# Designing a minibinder for a MOSC domain-containing protein

The target is a MOSC domain-containing protein from Intrasporangiaceae.

Target sequence: MTTRVTQIHTYPVKGQPGTDLDECVVEAEGMAGDRRKKAALHLVAKSDAATTRANLVVDISADALRSFIGARLRVGDIVVGITGSARNCPGVYAEVVTSGEVHLGDVVAPVEKRTDSPIRA

Starting binder sequence: SERRREIERALEKIKNILKKIDEKKNKEAAFEVIGMYLEFIAEQERASGEKRSKAAQEAHKAIRKRLEELKKTASPAEKKLIEELLKKLQ

Backbone model:
């Protein structure tokens, strides 16, 4: 079983319906076309998708997603850092570590690379 | 190699999860996370084409042994997840 992005949404205007996307450009501040928010990205488990206005829906359990707080995930070609639980709704907030594009079906995987280390003997 | 070190770190993450598995309220979520790391490892092994290191071989064996032990007392839902993980370890 492979963990994937199953839905992508932006919310350009507060209080209005969001936009369902097949793909989206993700910049340091968040998704292109999304309104500015305190957190760059909001991710939820598939089970919470119907009740939550989130940017990315990921095909794992809510508890498994929450376990990545403090860690980094690769979503297709972008890398996000999971910063904490959402306060009054399901899911987690994330910052963008590496910009790029996300697409429906992109693989979600942990990141174990050392990106800032000098070469060790 | 760099890929070898990444694989060994991922295997260590799995071992640490399993070390504390009996303390977890939601063992199913822990098994899902282990599956994500195993998929990462498989992807790295495919990309490298290198033989599994001795350290990685020993870690795979230890993880398999631990999963087989856990399966003996697992719920039906947990058994299904453990069996999927055991397939990924082959």
């Amino acid at each position: 079983m492979t963990t994937r992005v199953t839905q992508i949404h932006t919310y350009p205007v507060k209080g209005q319906p969001g936009t369902d996307l097949d793909e989206c450009v993700v910049e340091a501040e968040g998704m292109a076309g999304d309104r500015r928010k305190k957190a760059a990205l909001h991710l939820v488990a598939k089970s919470d998708a119907a009740t939550t206005r989130a940017n990315l829906v990921v095909d794992i359990s809510a508890d498994a997603l929450r376990s990545f707080i403090g860690a980094r995930l690769r979503v297709g070609d972008i890398v996000v850092g999971i910063t904490g639980s959402a306060r009054n709704c399901p899911g987690v907030y994330a910052e963008v570590v590496t910009s790029g594009e996300v697409h429906l079906g992109d693989v979600v995987a942990p990141v174990e690379k050392r990106t800032d280390s000098p070469i060790r003997a | 190699s760099e890929r070898r070190r990444e694989i060994e770190r991922a295997l260590e993450k799995i071992k640490n999860i399993l070390k504390k598995i009996d303390e977890k309220k939601n063992k199913e979520a822990a098994f899902e996370v282990i599956g994500m790391y195993l998929e990462f490892i498989a992807e790295q092994e495919r990309a490298s084409g290198e033989k599994r290191s001795k350290a990685a071989q020993e870690a795979h064996k230890a993880i398999r042994k631990r999963l087989e032990e856990l399966k003996k007392t697992a719920s039906p839902a947990e058994k299904k997840l453990i069996e999927e993980l055991l397939k990924k370890l082959q």

Nothing here is tested in the laboratory: all structures and binding effects are computed predictions.

## Mutant 1

What does E2R, in the binder's first helix, do to binding?

Result: Predicted affinity is essentially unchanged, so the starting design remains the baseline. Binder Glu2 only grazes target Arg114, whereas arginine rests against it. Elsewhere, binder Glu6 and Tyr37 lose packing against target Lys113 and Glu112, respectively, perhaps offsetting any gain.

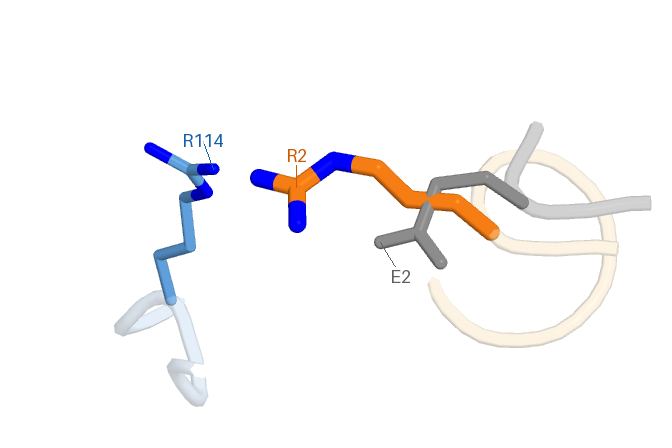
E2R beside target Arg114, with the old side chain gray, the new one orange and target residues blue. Here and below, any dashes link polar atoms that lie close in one sampled model; the discussion ignores those that don't recur across predictions.

## Mutant 2

How does E2K+M36A+F40L compare with the baseline?

Result: It is predicted to bind much more weakly and is dropped. No reliable bound structure emerges. In the baseline, binder Met36 lies against target Thr3, Ile60, Phe68, Val108 and Pro110, while binder Phe40 covers target Glu112. Alanine would probably leave the largely hydrophobic patch unfilled, though the three replacements cannot be judged separately.

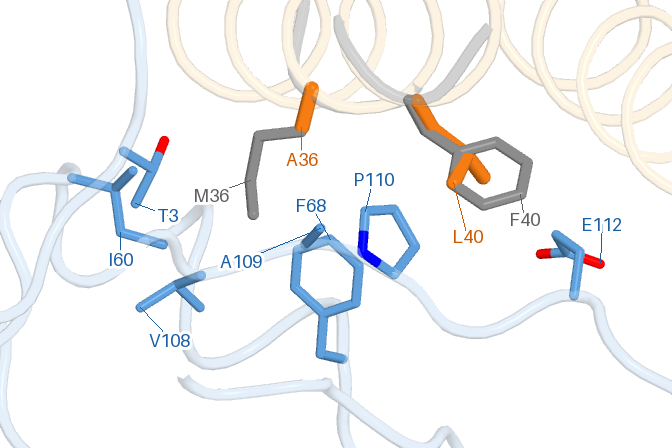
M36A and F40L overlaid on the baseline pose, with target residues including Phe68, Pro110 and Glu112.

## Mutant 3

What follows from Y37H, in helix 2?

Result: This mutant is a much better predicted binder and becomes the baseline. Like tyrosine, histidine packs against target Pro110 and hydrogen-bonds to target Glu112, but it no longer packs against that glutamate. Binder Ala10 now does, and binder Lys13 trades packing for a salt bridge to it. In this sequence, the smaller ring may give helix 1 better access to Glu112.

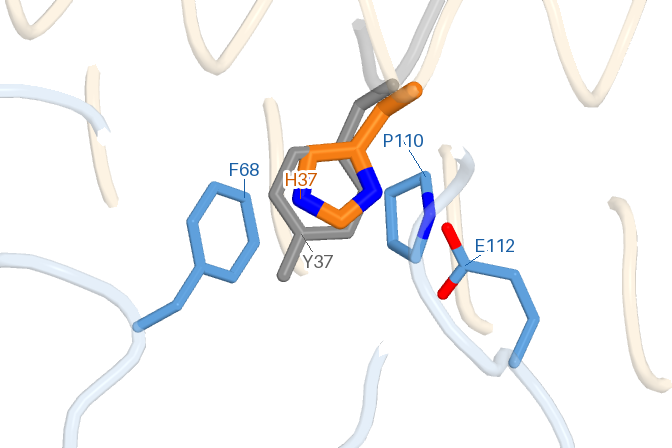
Y37H with target Phe68, Pro110 and Glu112.

## Mutant 4

How does helix 2 respond to E32I+V33L+M36F?

Result: Predicted affinity is far lower, and the baseline stands. The complex cannot be modelled with confidence. Binder Glu32 normally hydrogen-bonds to both the backbone and side chain of target Ser61, which isoleucine cannot do. Larger side chains at binder positions 33 and 36 might also crowd target Phe68.

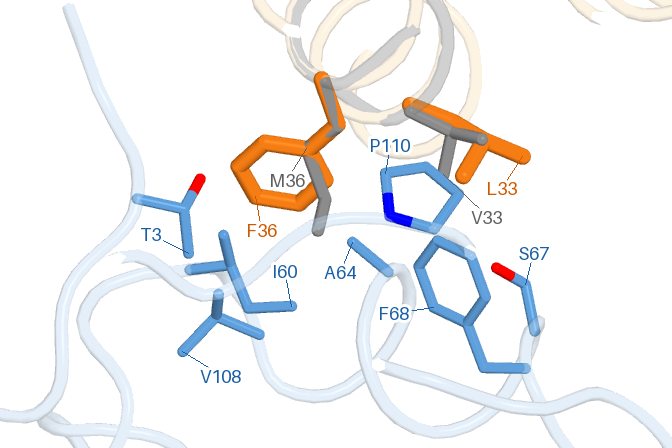
V33L and M36F overlaid on the baseline pose, with target residues including Ala64, Phe68 and Pro110.

## Mutant 5

What is the effect of A10V+E32R+E39M+F40V?

Result: The set is predicted to impair binding severely and is discarded. With no trustworthy pose, only the baseline offers clues. Arginine is a poor substitute for binder Glu32 as a hydrogen-bond acceptor at target Ser61, and methionine is unlikely to keep binder Glu39's bond to target Thr2. The replacements at 10 and 40 also alter residues lying against target Glu112.

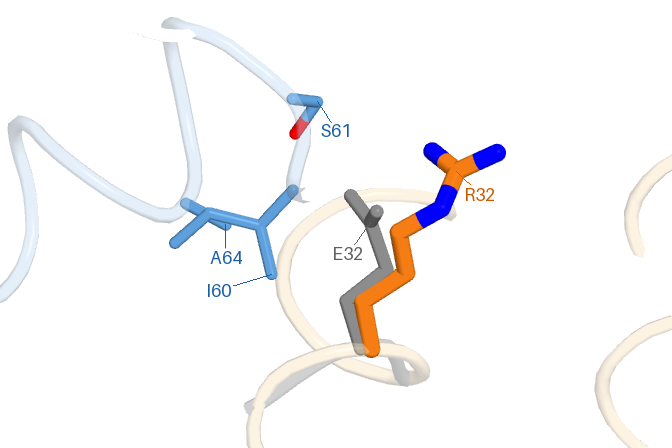
E32R overlaid on the baseline pose, with target Ile60, Ser61 and Ala64.

## Mutant 6

Where does K13R+M36L+I41V leave the design?

Result: It is a poorer predicted binder and is not kept. Binder Arg13 retains the salt bridge to target Glu112 but loses lysine's hydrogen bond to the target's Val111 backbone. Binder Leu36 reaches target Thr3, Phe68 and Pro110, missing Ile60 and Val108. Position 41 has no lasting contact either way. A new hydrogen bond from binder Lys88 to the target's Met1 backbone apparently does not compensate.

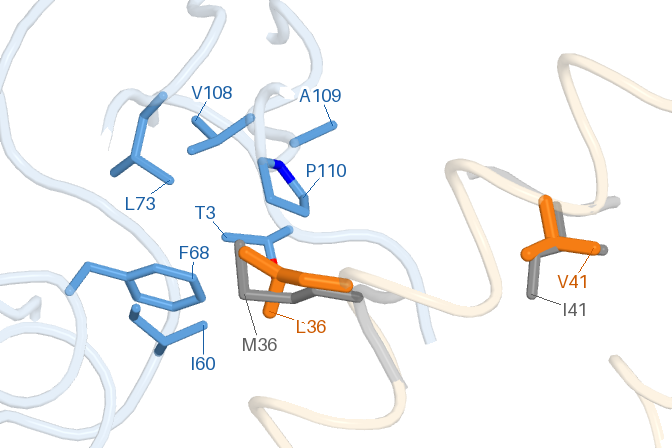
M36L and I41V with target residues including Ile60, Phe68, Val108 and Pro110.

## Mutant 7

How does M36L+E39V+F40Q fare?

Result: It is predicted to bind more tightly, and all three replacements enter the baseline. Binder Leu36 now reaches target Val108 as well as Thr3, Phe68 and Pro110, so leucine can serve here. Binder Val39 gives up the hydrogen bond to target Thr2 and merely brushes the surface. Binder Gln40 packs against target Pro110 instead of Glu112.

Meanwhile, binder Arg9 exchanges its bond to the target's Glu112 backbone for a salt bridge, although binder Glu6 brings a like charge nearby. Removing phenylalanine may free that carboxylate for polar partners, but no replacement earns the credit alone.

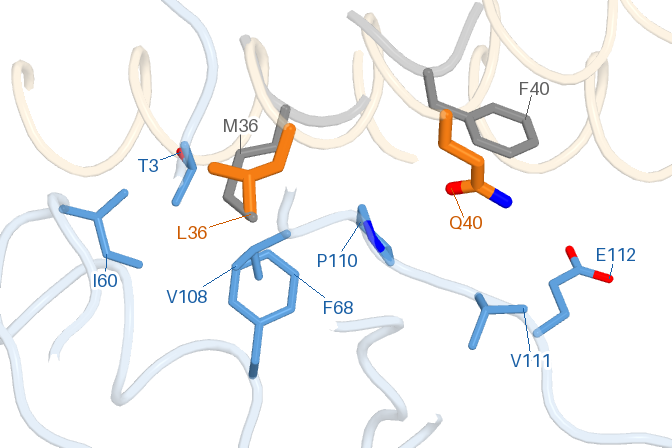
M36L and F40Q with target residues including Phe68, Val108, Pro110 and Glu112.

## Mutant 8

What happens with E2R+K20N+Q44L+K88M?

Result: Predicted affinity is higher, making this the new baseline. The contacts do not explain why. Binder Arg2 sits near the similarly charged target Arg114, and positions 20 and 44 have no persistent target contact before or after. Binder Met88, in helix 4, packs against target Met1 as lysine did, possibly as a better hydrophobic match.

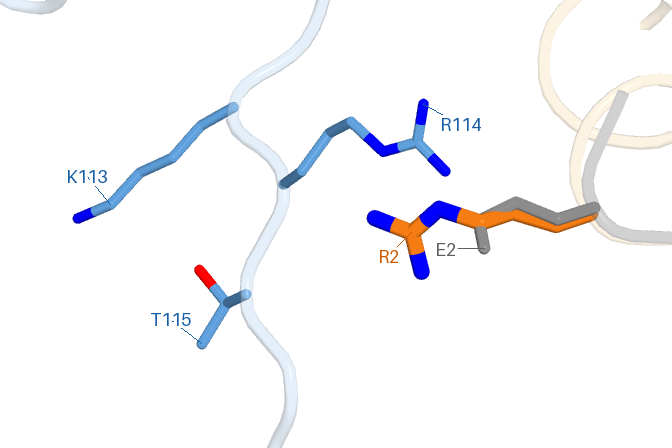
E2R with target Lys113, Arg114 and Thr115.

## Mutant 9

What does E6A+F31Y+E43L do?

Result: The mutant is predicted to bind far more weakly and is set aside. The binder adopts a different pose: its Ala6 meets target Glu101 instead of Glu112, and its Tyr31 meets target Gln16 instead of skimming Met1. Leucine cannot reproduce binder Glu43's salt bridge to target Arg74, which may help hold the baseline's orientation.

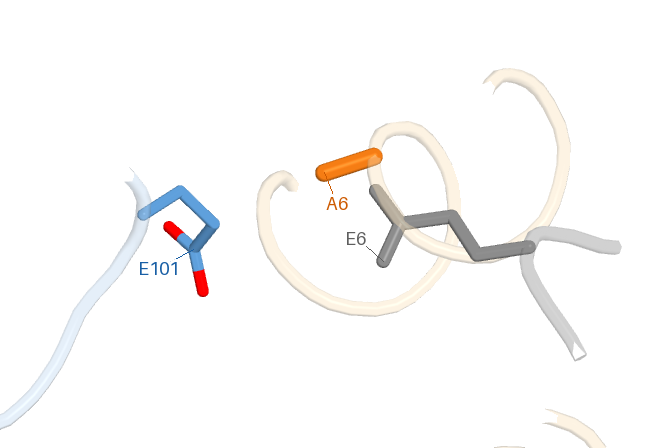
E6A beside target Glu101, with the previous binder overlaid on the new pose.

## Mutant 10

How does R2A+E43L+L85F+M88N measure up?

Result: It is a much poorer predicted binder, so the baseline stays. No convincing pose is found. The glutamate that pairs with target Arg74 is again missing. Binder Leu85 and Met88, both against target Met1, also become bulkier and more polar, respectively. Either disturbance could contribute.

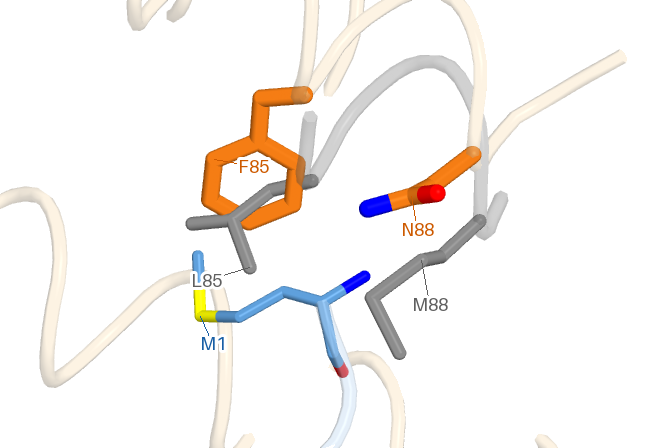
L85F and M88N overlaid on the baseline pose, with target Met1.

## Mutant 11

What comes of R9M, in helix 1?

Result: Predicted affinity holds about level, and the baseline keeps Arg9. Methionine packs against target Glu112 in place of arginine's salt bridge. Binder Lys13 takes over the charge pairing, and binder Glu6's like-charge contact disappears. This suggests that Glu112 can draw its positive partner from either position.

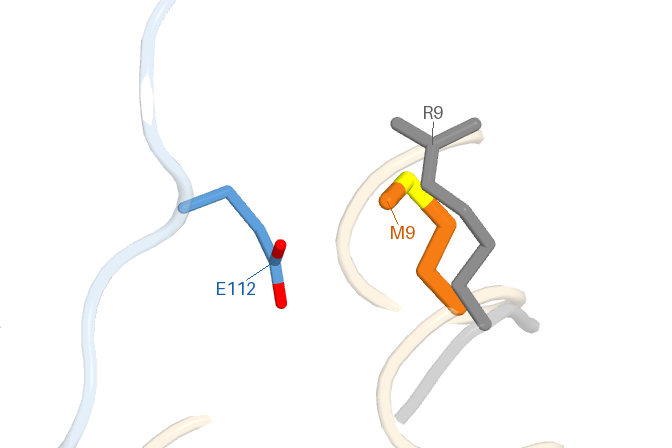
R9M beside target Glu112.

## Mutant 12

What is the outcome of R9Y+A29D+L36Q+Q40N?

Result: These replacements are predicted to impair binding greatly and are not adopted. The binder's placement is uncertain. Binder Ala29 lies against target Asp63 and Ala64, where aspartate would probably meet repulsion. Glutamine at 36 would put a polar amide on the hydrophobic patch around target Phe68. Tyrosine at 9 also removes a charge that pairs with target Glu112.

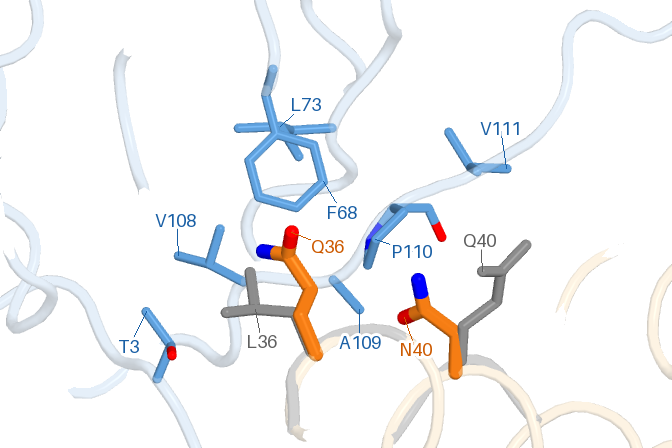
L36Q and Q40N overlaid on the baseline pose, with target residues including Phe68, Val108 and Pro110.

## Mutant 13

How does R2V+V33I+E84Y affect binding?

Result: Predicted affinity is much lower, leaving the baseline in place. Binder Ile33 still meets target Ala64 and Phe68, Tyr84 still meets target Met1, and Val2 grazes target Arg114. Elsewhere, binder Ala29 loses target Ala64, Leu85 loses target Met1, and Leu36 swaps target Val108 for Ile60. The larger isoleucine may nudge helix 2, but these modest shifts hardly account for so large a drop.

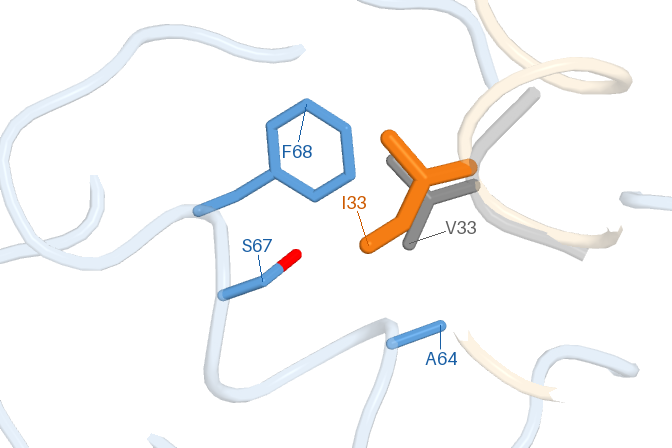
V33I with target Ala64, Ser67 and Phe68.

## Mutant 14

What does L81I+L85M+M88L, all in helix 4, bring?

Result: The mutant is predicted to bind more weakly and goes no further. All three baseline side chains pack against target Met1, and none of their replacements does so consistently, though binder Leu36 gains target Ile60. Since the new residues are also hydrophobic, shape and reach probably matter.

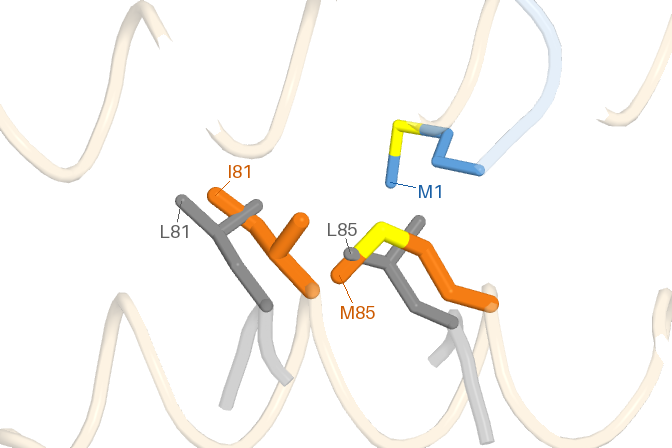
L81I and L85M with target Met1.

## Mutant 15

How does the binder respond to E6L+E32F+E43K+E84R?

Result: It becomes a far poorer predicted binder, and the baseline is retained. There is no dependable pose. Phenylalanine at 32 cannot hydrogen-bond to target Ser61, and lysine at 43 would face target Arg74 with a like charge. Both are plausible causes, although the binder's contacts with target Glu112 and Met1 could also suffer.

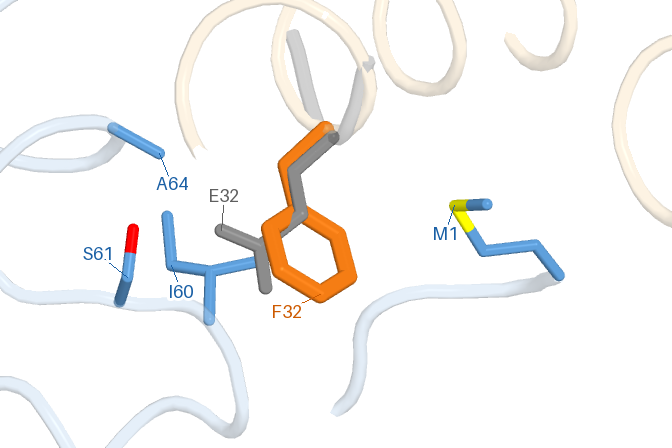
E32F overlaid on the baseline pose, with target Met1, Ile60, Ser61 and Ala64.

## Mutant 16

What does the reversal H37Y do?

Result: Predicted affinity barely changes, and His37 stays. Histidine here packs against target Pro110, and tyrosine adds target Phe68. Neither engages target Glu112 now, so histidine's earlier advantage seems to depend on the surrounding sequence.

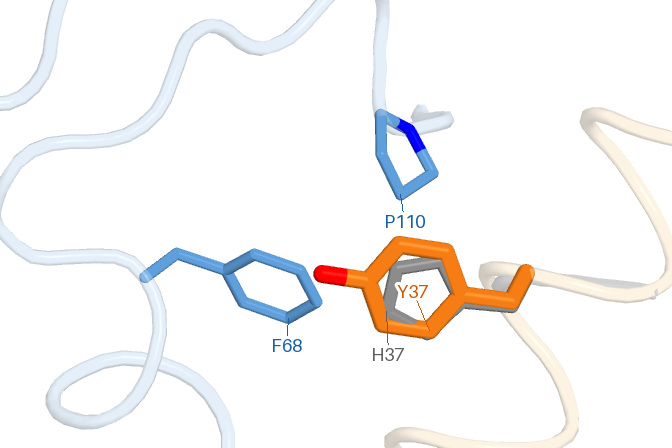
H37Y with target Phe68 and Pro110.

## The final design

The best design is mutant 8, carrying E2R+K20N+M36L+Y37H+E39V+F40Q+Q44L+K88M. It is predicted to bind much more tightly than the starting design, with a confidently modelled interface.

Final binder sequence: SRRRREIERALEKIKNILKNIDEKKNKEAAFEVIGLHLVQIAELERASGEKRSKAAQEAHKAIRKRLEELKKTASPAEKKLIEELLKMLQ

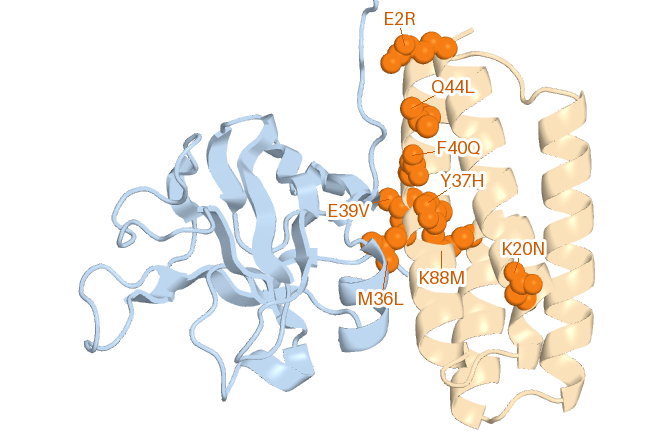
The final complex, with the target pale blue, the binder pale orange and side chains that differ from the start as orange spheres.

## What this target wants

The predictions favor a helix laid across the target's Ala64, Phe68, Val108 and Pro110, with compact Ala29 and Val33 and a flexible hydrophobic leucine or methionine at binder position 36. Beside target Pro110, they favor Gln40 and His37, with tyrosine at 37 doing equally well in the final sequence.

Around this core, they favor binder Glu32 bonding to target Ser61, Glu43 pairing with target Arg74, and a positive side chain at 9 or 13 for target Glu112. Binder Leu81, Leu85 and Met88 supply packing against target Met1.

The changes to avoid, all inferred from combined replacements, are removing Glu32 or Glu43, placing a tiny, polar or aromatic residue at 36, enlarging 29 or 33, and reshaping the side chains around target Met1.